Scientist: This site is crowded with glutamates, yet a greasy loop and a few aromatic rings lie among them, so a binder has to cover nonpolar surface while accommodating negative charge. The target is a phage protein from Methanomicrobiales, and the binder is a helical miniprotein of 71 residues.

Target sequence: MLKPGSNDKKYYLTFTEDELEELLYHAEELVECFGLNDRIRKYKGKRPIGLYCWDIEALYEVYSHILKSDYEGLYKDKESPCCLAMQSLVNKLKKHMDLAFSDY

Starting binder: RSEAISKELEKIKKGFKELFENMENMSEEELKAKVEEMAKEVSEDLLGIFLIFAKQIFKYFYFYLAQKKNQ

In silico complex, binder last:
């Protein structure tokens, strides 16, 4: 598959306000995924966002890595609101990734 | 967020954009060599992000090759 197109299935995800904050903060780390970082930056959180399976996979891999590596030192307090939100976000991405890839 | 991290992420993004634009004219060996060259310039802090997208570019490359074989 070379890039997203009309033949590819979209999955529609929603996020809590806290999850959205973490999603937007780290969008810059999505260095090349067919404009995914721009789509995330423009996402206002009012409606479900449409994502392809490779978008969800990239999100999971990047955000789980950021949470585990914590190279910015943001998640040292595992009970902080931002760390809890990031954990919730990563778990949601994993669930949707597993679901999306089980369809094929 | 650190300006140094943002600056390095932009450099990584540009490098991958160039790879995506040129990959259809590259062999697997050429792509591997270029990715390894790029990796040498990546900081320890961002190597994990770099490797995630290096893996993605190879997945795309192999899908591209498979698509060309399918008529």
């Amino acid at each position: 598959m070379l890039k997203p197109g009309s033949n590819d299935k979209k999955y529609y995800l929603t996020f809590t306000e806290d999850e959205l904050e973490e999603l937007l903060y780290h969008a810059e780390e999505l260095v090349e995924c067919f404009g995914l970082n721009d789509r995330i930056r423009k996402y206002k959180g009012k409606r479900p966002i449409g994502l392809y399976c490779w978008d969800i996979e990239a999100l999971y891999e990047v955000y789980s890595h950021i949470l585990k590596s914590d190279y910015e030192g943001l998640y040292k307090d595992k009970e902080s609101p931002c760390c809890l939100a990031m954990q919730s976000l990563v778990n949601k991405l994993k669930k949707h990734m597993d679901l999306a890839f089980s369809d094929y | 967020r650190s300006e140094a991290i943002s600056k390095e992420l932009e450099k990584i993004k540009k490098g991958f954009k160039e790879l995506f634009e040129n990959m259809e004219n590259m062999s697997e060996e050429e792509l591997k060599a270029k990715v390894e060259e790029m990796a040498k310039e990546v900081s320890e802090d961002l190597l994990g992000i770099f490797l995630i997208f290096a893996k993605q570019i190879f997945k795309y490359f192999y899908f591209y090759l498979a698509q060309k074989k399918n008529q």

Colleague: The binder presents its first and third helices to the target's loop from Leu30 to Phe34 and the surface around it. Nothing here is measured: structures and binding effects all come from computation. Each design is compared with the parent, the best one so far.

Scientist: What's the verdict on F53L?

Colleague: Unfavourable, with weaker predicted binding. Phe53, on the binder's third helix, lies against the target's Leu30, Val31, Glu32 and Val62. Leucine reaches only Val31, so the smaller side chain probably leaves this patch underfilled. Phe53 stays.

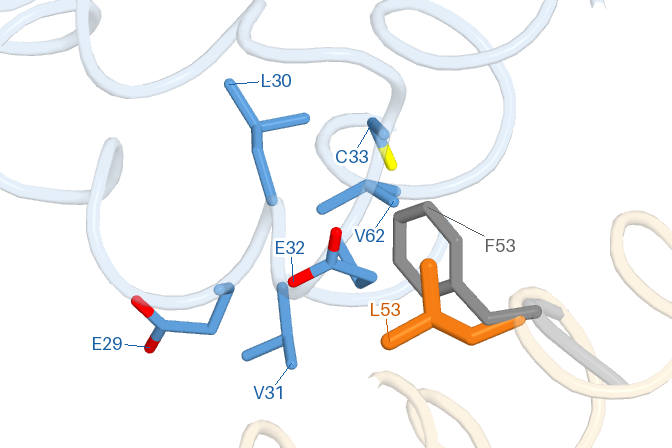
F53L beside target residues Glu29 to Cys33 and Val62, with the old side chain gray, the new one orange and the target blue. Dashes in these pictures mark polar contacts in a single prediction; the text counts only contacts that most of the models share.

Scientist: How does F20Y compare with the parent?

Colleague: It probably outperforms it, and becomes the new parent. On the first helix, Phe20 touches only the target's Phe34, while tyrosine also meets Glu32. The binder's Gln56 gains a hydrogen bond to the Glu32 backbone, though its Lys13 now lies near the target's like-charged Arg41. A ring with a polar tip plausibly suits this boundary between aromatic and acidic residues.

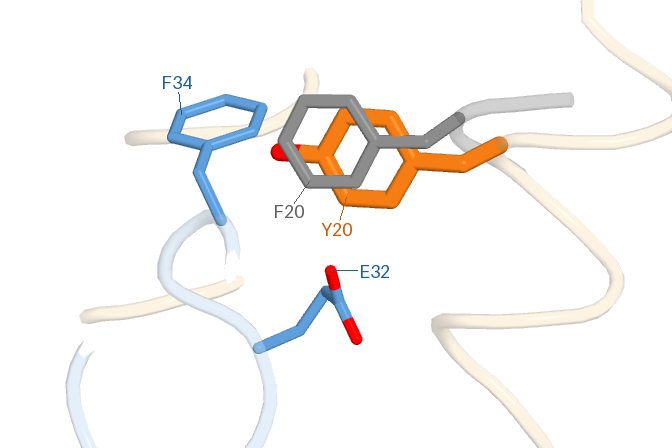
F20Y with the target's Glu32 and Phe34.

Scientist: Does F53R gain or lose affinity?

Colleague: Neither, as modelled, so Phe53 remains. Arginine keeps the contact with the target's Val31 and hydrogen-bonds to the backbone of Leu30 and Glu32. It gives up Val62, and the binder's Gln56 loses its hydrogen bond. The new polar contacts may just offset those losses.

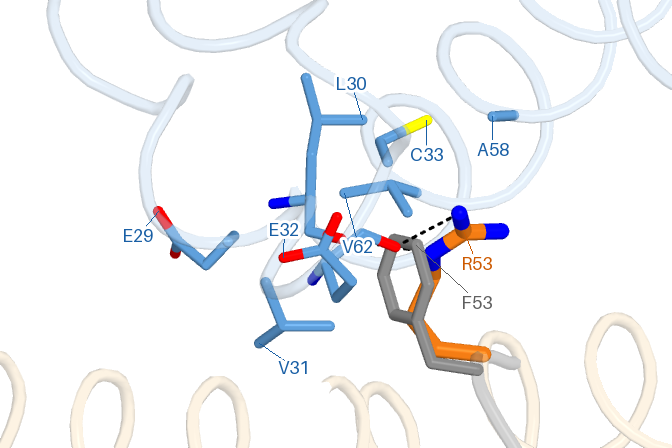
F53R with the target's Glu29 to Cys33, Ala58 and Val62.

Scientist: Is K13L a help, a hindrance or neither?

Colleague: A predicted hindrance, so Lys13 stays. This first-helix lysine rests on the target's Val31, whereas leucine meets Glu29. The binder shifts, and its Arg1 loses salt bridges to Glu28 and Glu29. Lysine's positive charge may suit the acidic surface overall, despite the nearby Arg41.

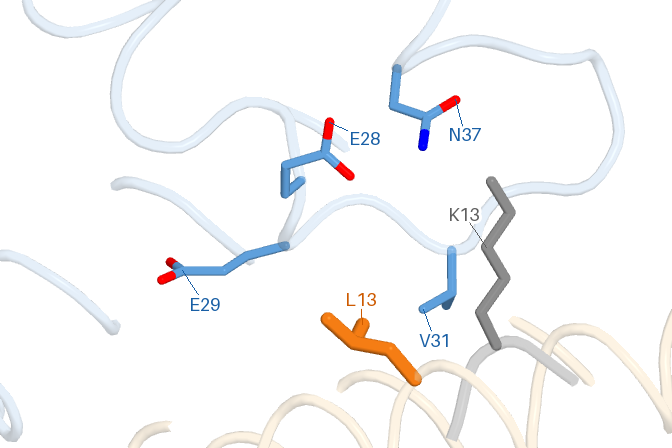
K13L with the target's Glu28, Glu29, Val31 and Asn37.

Scientist: Would you keep D45N or drop it?

Colleague: Drop it; predicted binding suffers badly. Asp45, on the third helix, sits against the target's Tyr71, and with asparagine the binder has no reliable placement. The two side chains are similar in size, so charge or hydrogen bonding may matter, but that one contact doesn't explain so large a loss.

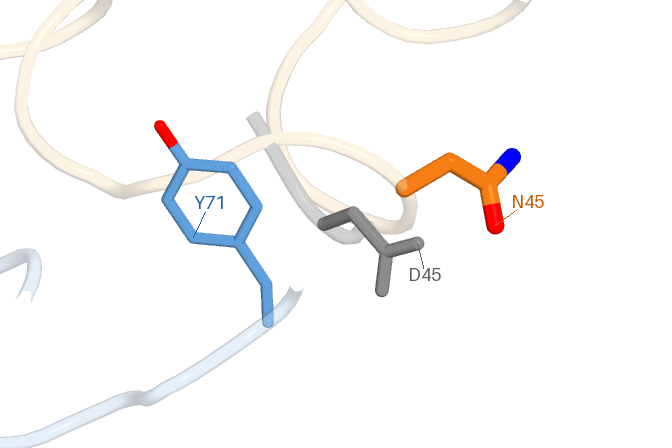
D45N, overlaid on the parent's pose, beside the target's Tyr71.

Scientist: What's the verdict on I5D with F16P?

Colleague: Very unfavourable in the prediction, and both are discarded. In the parent's first helix, Ile5 contacts the target's Tyr71 and Glu72, and Phe16 contacts Glu32. The new design can't be positioned with any certainty. Aspartate would put a negative charge beside Glu72, and proline tends to break a helix, so either could be responsible.

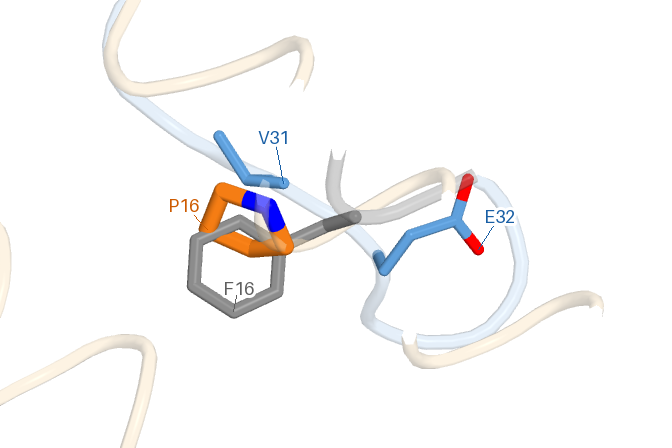
F16P with the target's Val31 and Glu32.

Scientist: How does F53W with Y60F measure up?

Colleague: It probably falls far short of the parent, which stands. Tryptophan hydrogen-bonds to the target's Glu29 backbone and touches Glu29 and Val31, but abandons Leu30, Glu32 and Val62. Further along the third helix, Phe60 keeps the target's Phe34 but loses Leu2. The whole binder moves, and its Ser6 no longer bonds to Glu28. The larger ring may fit poorly, though the two changes can't be separated.

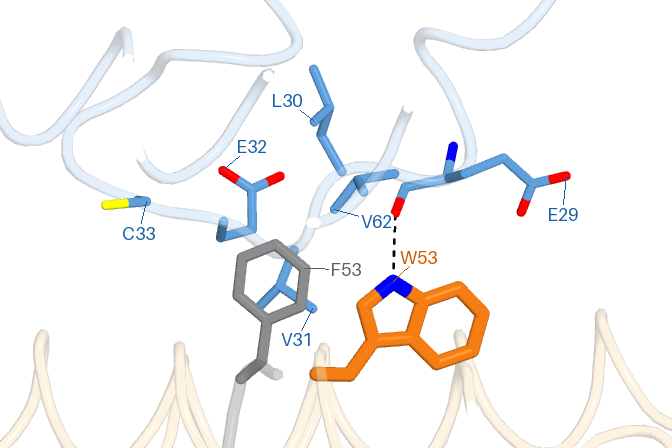
F53W with the target's Glu29 to Cys33 and Val62.

Scientist: Does affinity rise or fall with R1P and Y64S?

Colleague: It's predicted to rise, and both carry forward. At the binder's N-terminus, Arg1 forms salt bridges with the target's Glu28, Glu29 and Glu72, and contacts Tyr25. Proline gives up the bridges and nestles against Tyr25, Glu28 and Glu29, while the binder's Ser2 gains a backbone hydrogen bond to Glu72. Position 64, on the third helix, has no lasting target contact either way. A compact, rigid terminus may seat better, but neither change is tested alone.

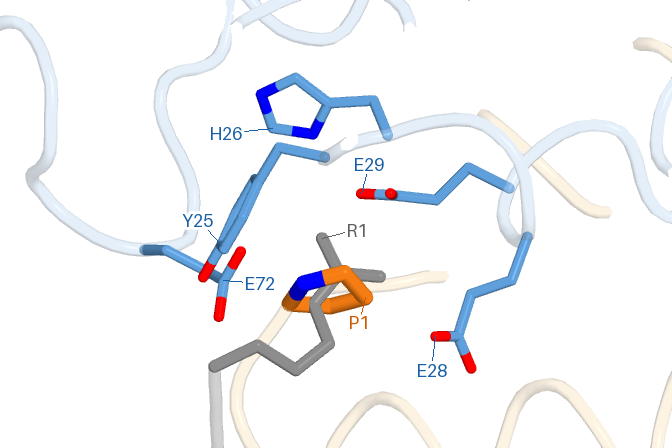
R1P with the target's Tyr25, His26, Glu28, Glu29 and Glu72.

Scientist: Do M23A and F53Y together help or hinder?

Colleague: They're expected to hinder greatly, so neither is kept. Tyrosine retains all of Phe53's contacts, which now include the target's Cys33, and adds hydrogen bonds to the backbone of Glu29 and Val31. The binder's Ile12 loses Val31, while position 23, on the first helix, stays clear of the target. These contacts don't account for the drop. Burying a hydroxyl could be costly, or losing methionine could loosen the binder's fold.

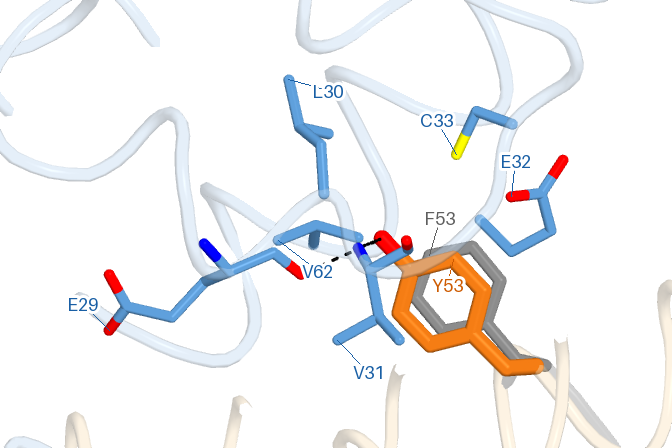
F53Y with the target's Glu29 to Cys33 and Val62.

Scientist: Keep or drop I5W with D45N?

Colleague: Drop the pair; modelled binding is far weaker. Trp5 still meets the target's Tyr71 but trades Glu72 for Glu29, and Asn45 only grazes Tyr71. The binder's Pro1 comes away from Tyr25, Glu28 and Glu29, perhaps displaced by the bulky ring. D45N does badly by itself in an earlier parent, so tryptophan's share is unclear.

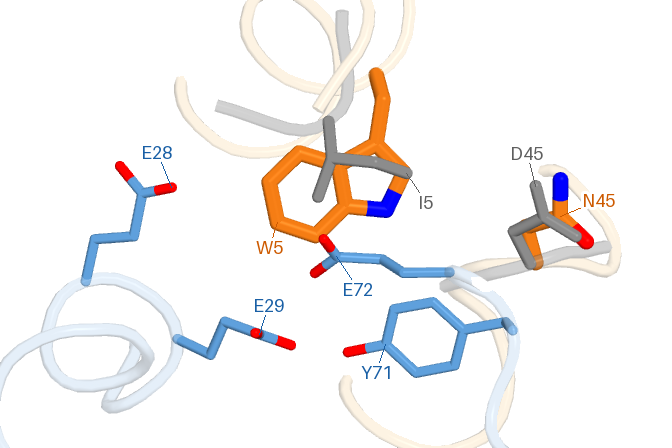
I5W and D45N with the target's Glu28, Glu29, Tyr71 and Glu72.

Scientist: And the verdict on Q67I?

Colleague: Neutral, with predicted binding about the same, so Gln67 stays. Near the end of the third helix, neither residue holds a contact with the target, and the extra hydrophobic surface presumably has nothing to cover.

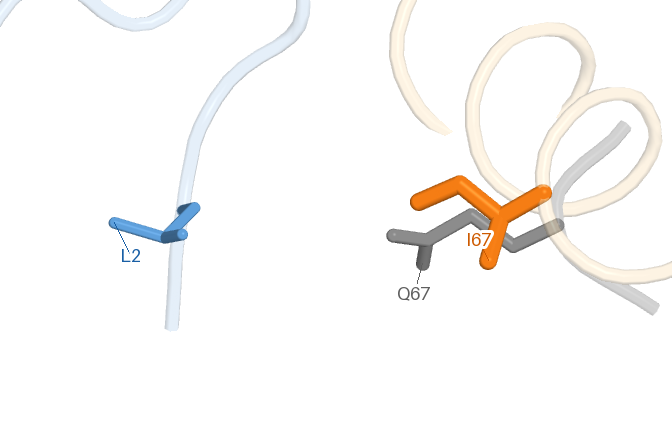
Q67I with the target's Leu2.

Scientist: How does G48Q with F53D compare?

Colleague: It probably does far worse than the parent, and isn't adopted. Gln48, on the third helix, makes fuller contact with the target's His65 than glycine does. Asp53 hydrogen-bonds to the backbone of Val31 and Glu32 but loses Leu30, Cys33 and Val62, and the binder's Gln56 loses its bond to Glu32. A short acid on a greasy patch ringed by glutamates is the likelier culprit, though it isn't isolated.

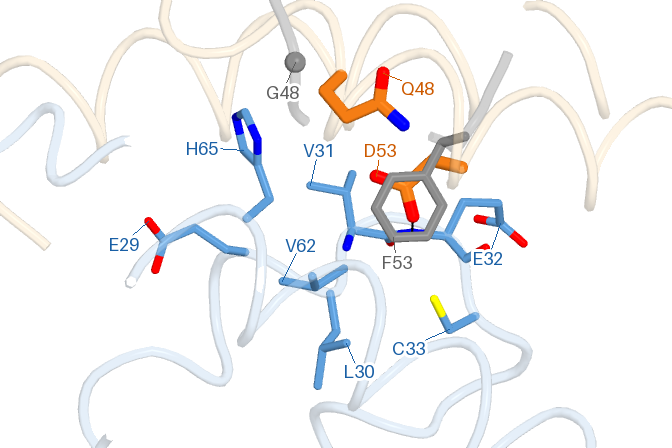
F53D and G48Q with the target's Glu29 to Cys33, Val62 and His65.

Scientist: Does F61Y gain affinity or lose it?

Colleague: Neither gain nor loss is predicted, and Phe61 is retained. This third-helix position doesn't engage the target with either ring, so the added hydroxyl finds no partner there.

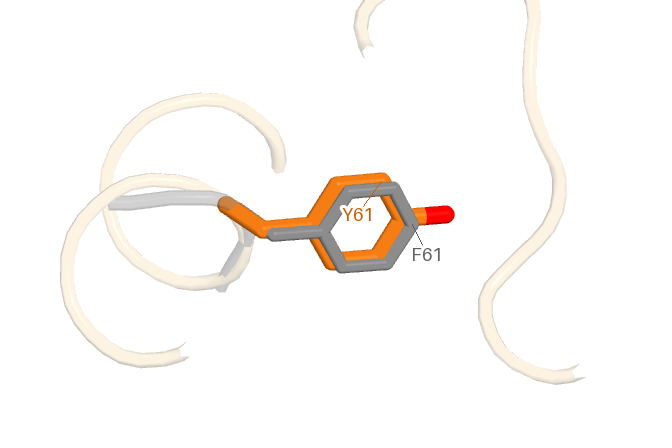
F61Y, with no target residue close enough to be drawn.

Scientist: Is I49L with F63M a help or a hindrance?

Colleague: A help, by the prediction, and this becomes the parent. Both lie on the third helix. Ile49 touches the target's His65 and Tyr71, whereas leucine reaches Glu29, Val31 and Val62 and makes a backbone hydrogen bond to His65. The binder's Lys13 also gains a hydrogen bond to the Glu28 backbone. Met63 only brushes the target's Leu2, which Phe63 rests against. Leucine branches further from the backbone and may fit the two valines better, but the credit belongs to the pair.

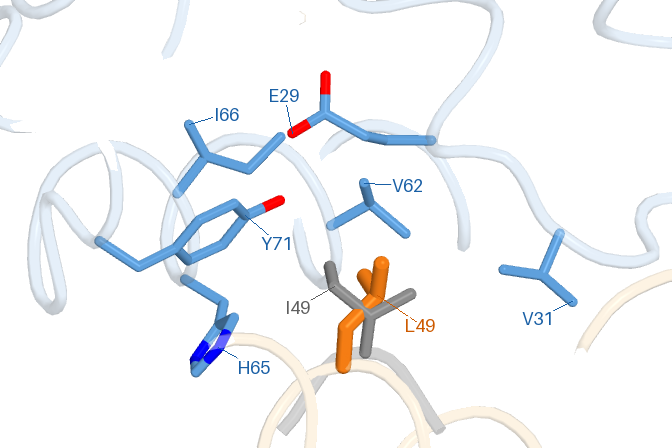
I49L with the target's Glu29, Val31, Val62, His65, Ile66 and Tyr71.

Scientist: With this parent, would you keep Q67I or drop it?

Colleague: Either way; computed binding hardly shifts. As before, neither glutamine nor isoleucine settles against the target, and the parent keeps Gln67.

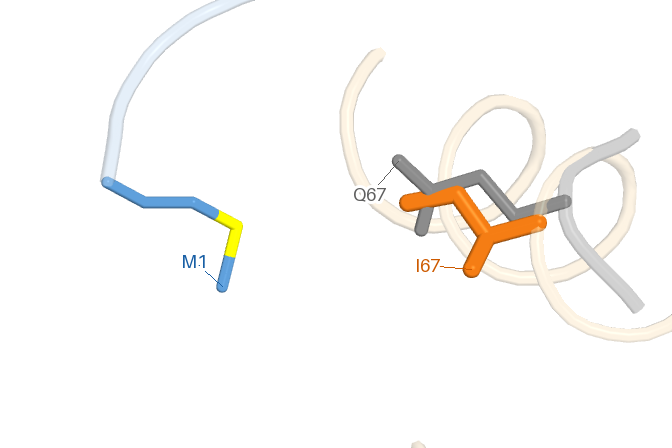
Q67I with the target's Met1.

Scientist: What's the verdict on K69A?

Colleague: Neutral in the prediction, so Lys69 stays. Neither residue contacts the target from this end of the third helix. Elsewhere the binder's Ile52 regains the target's Val62 and its Tyr60 loses Leu2, with no apparent net effect.

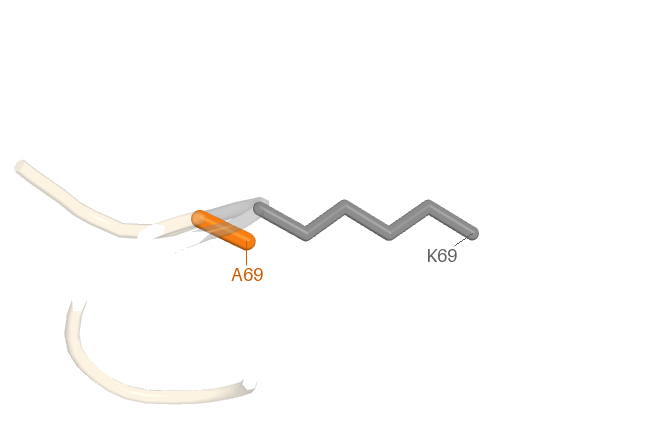
K69A, with no target residue near enough to be drawn.

Scientist: Which design is best overall?

Colleague: The one carrying R1P, F20Y, I49L, F63M and Y64S. It's predicted to bind far better than the starting design, and its interface is modelled with confidence.

Its sequence is: PSEAISKELEKIKKGFKELYENMENMSEEELKAKVEEMAKEVSEDLLGLFLIFAKQIFKYFYMSLAQKKNQ

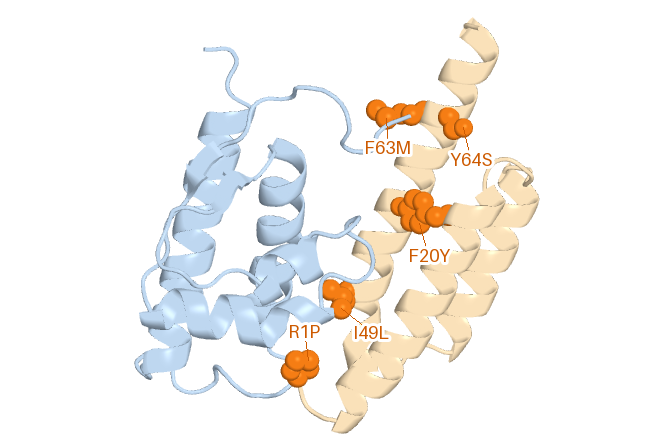
The final complex, with the target pale blue, the binder pale orange and the side chains that differ from the start as orange spheres.

Scientist: So what does this target want from a binder?

Colleague: The predictions favor nonpolar side chains around the target's Val31, supplied by the binder's Ile12, Phe16, Leu49 and Phe53. At position 53, arginine ties with phenylalanine and leucine falls short, while tryptophan, tyrosine and aspartate appear only in pairs that fare much worse. The binder's Tyr20 and Tyr60 cover the target's Phe34, and Ile5, Asp45 and Leu46 surround Tyr71.

At the acidic rim, the favored design has hydrogen bonds from the binder's Ser2, Ser6, Lys13 and Gln56, and a compact Pro1 in place of salt bridges. The predictions argue against asparagine at 45 and leucine at 13, and less directly against an acid at 5 or proline at 16. The changes tried at 61, 67 and 69, which make no lasting contact with the target, offer no predicted gain.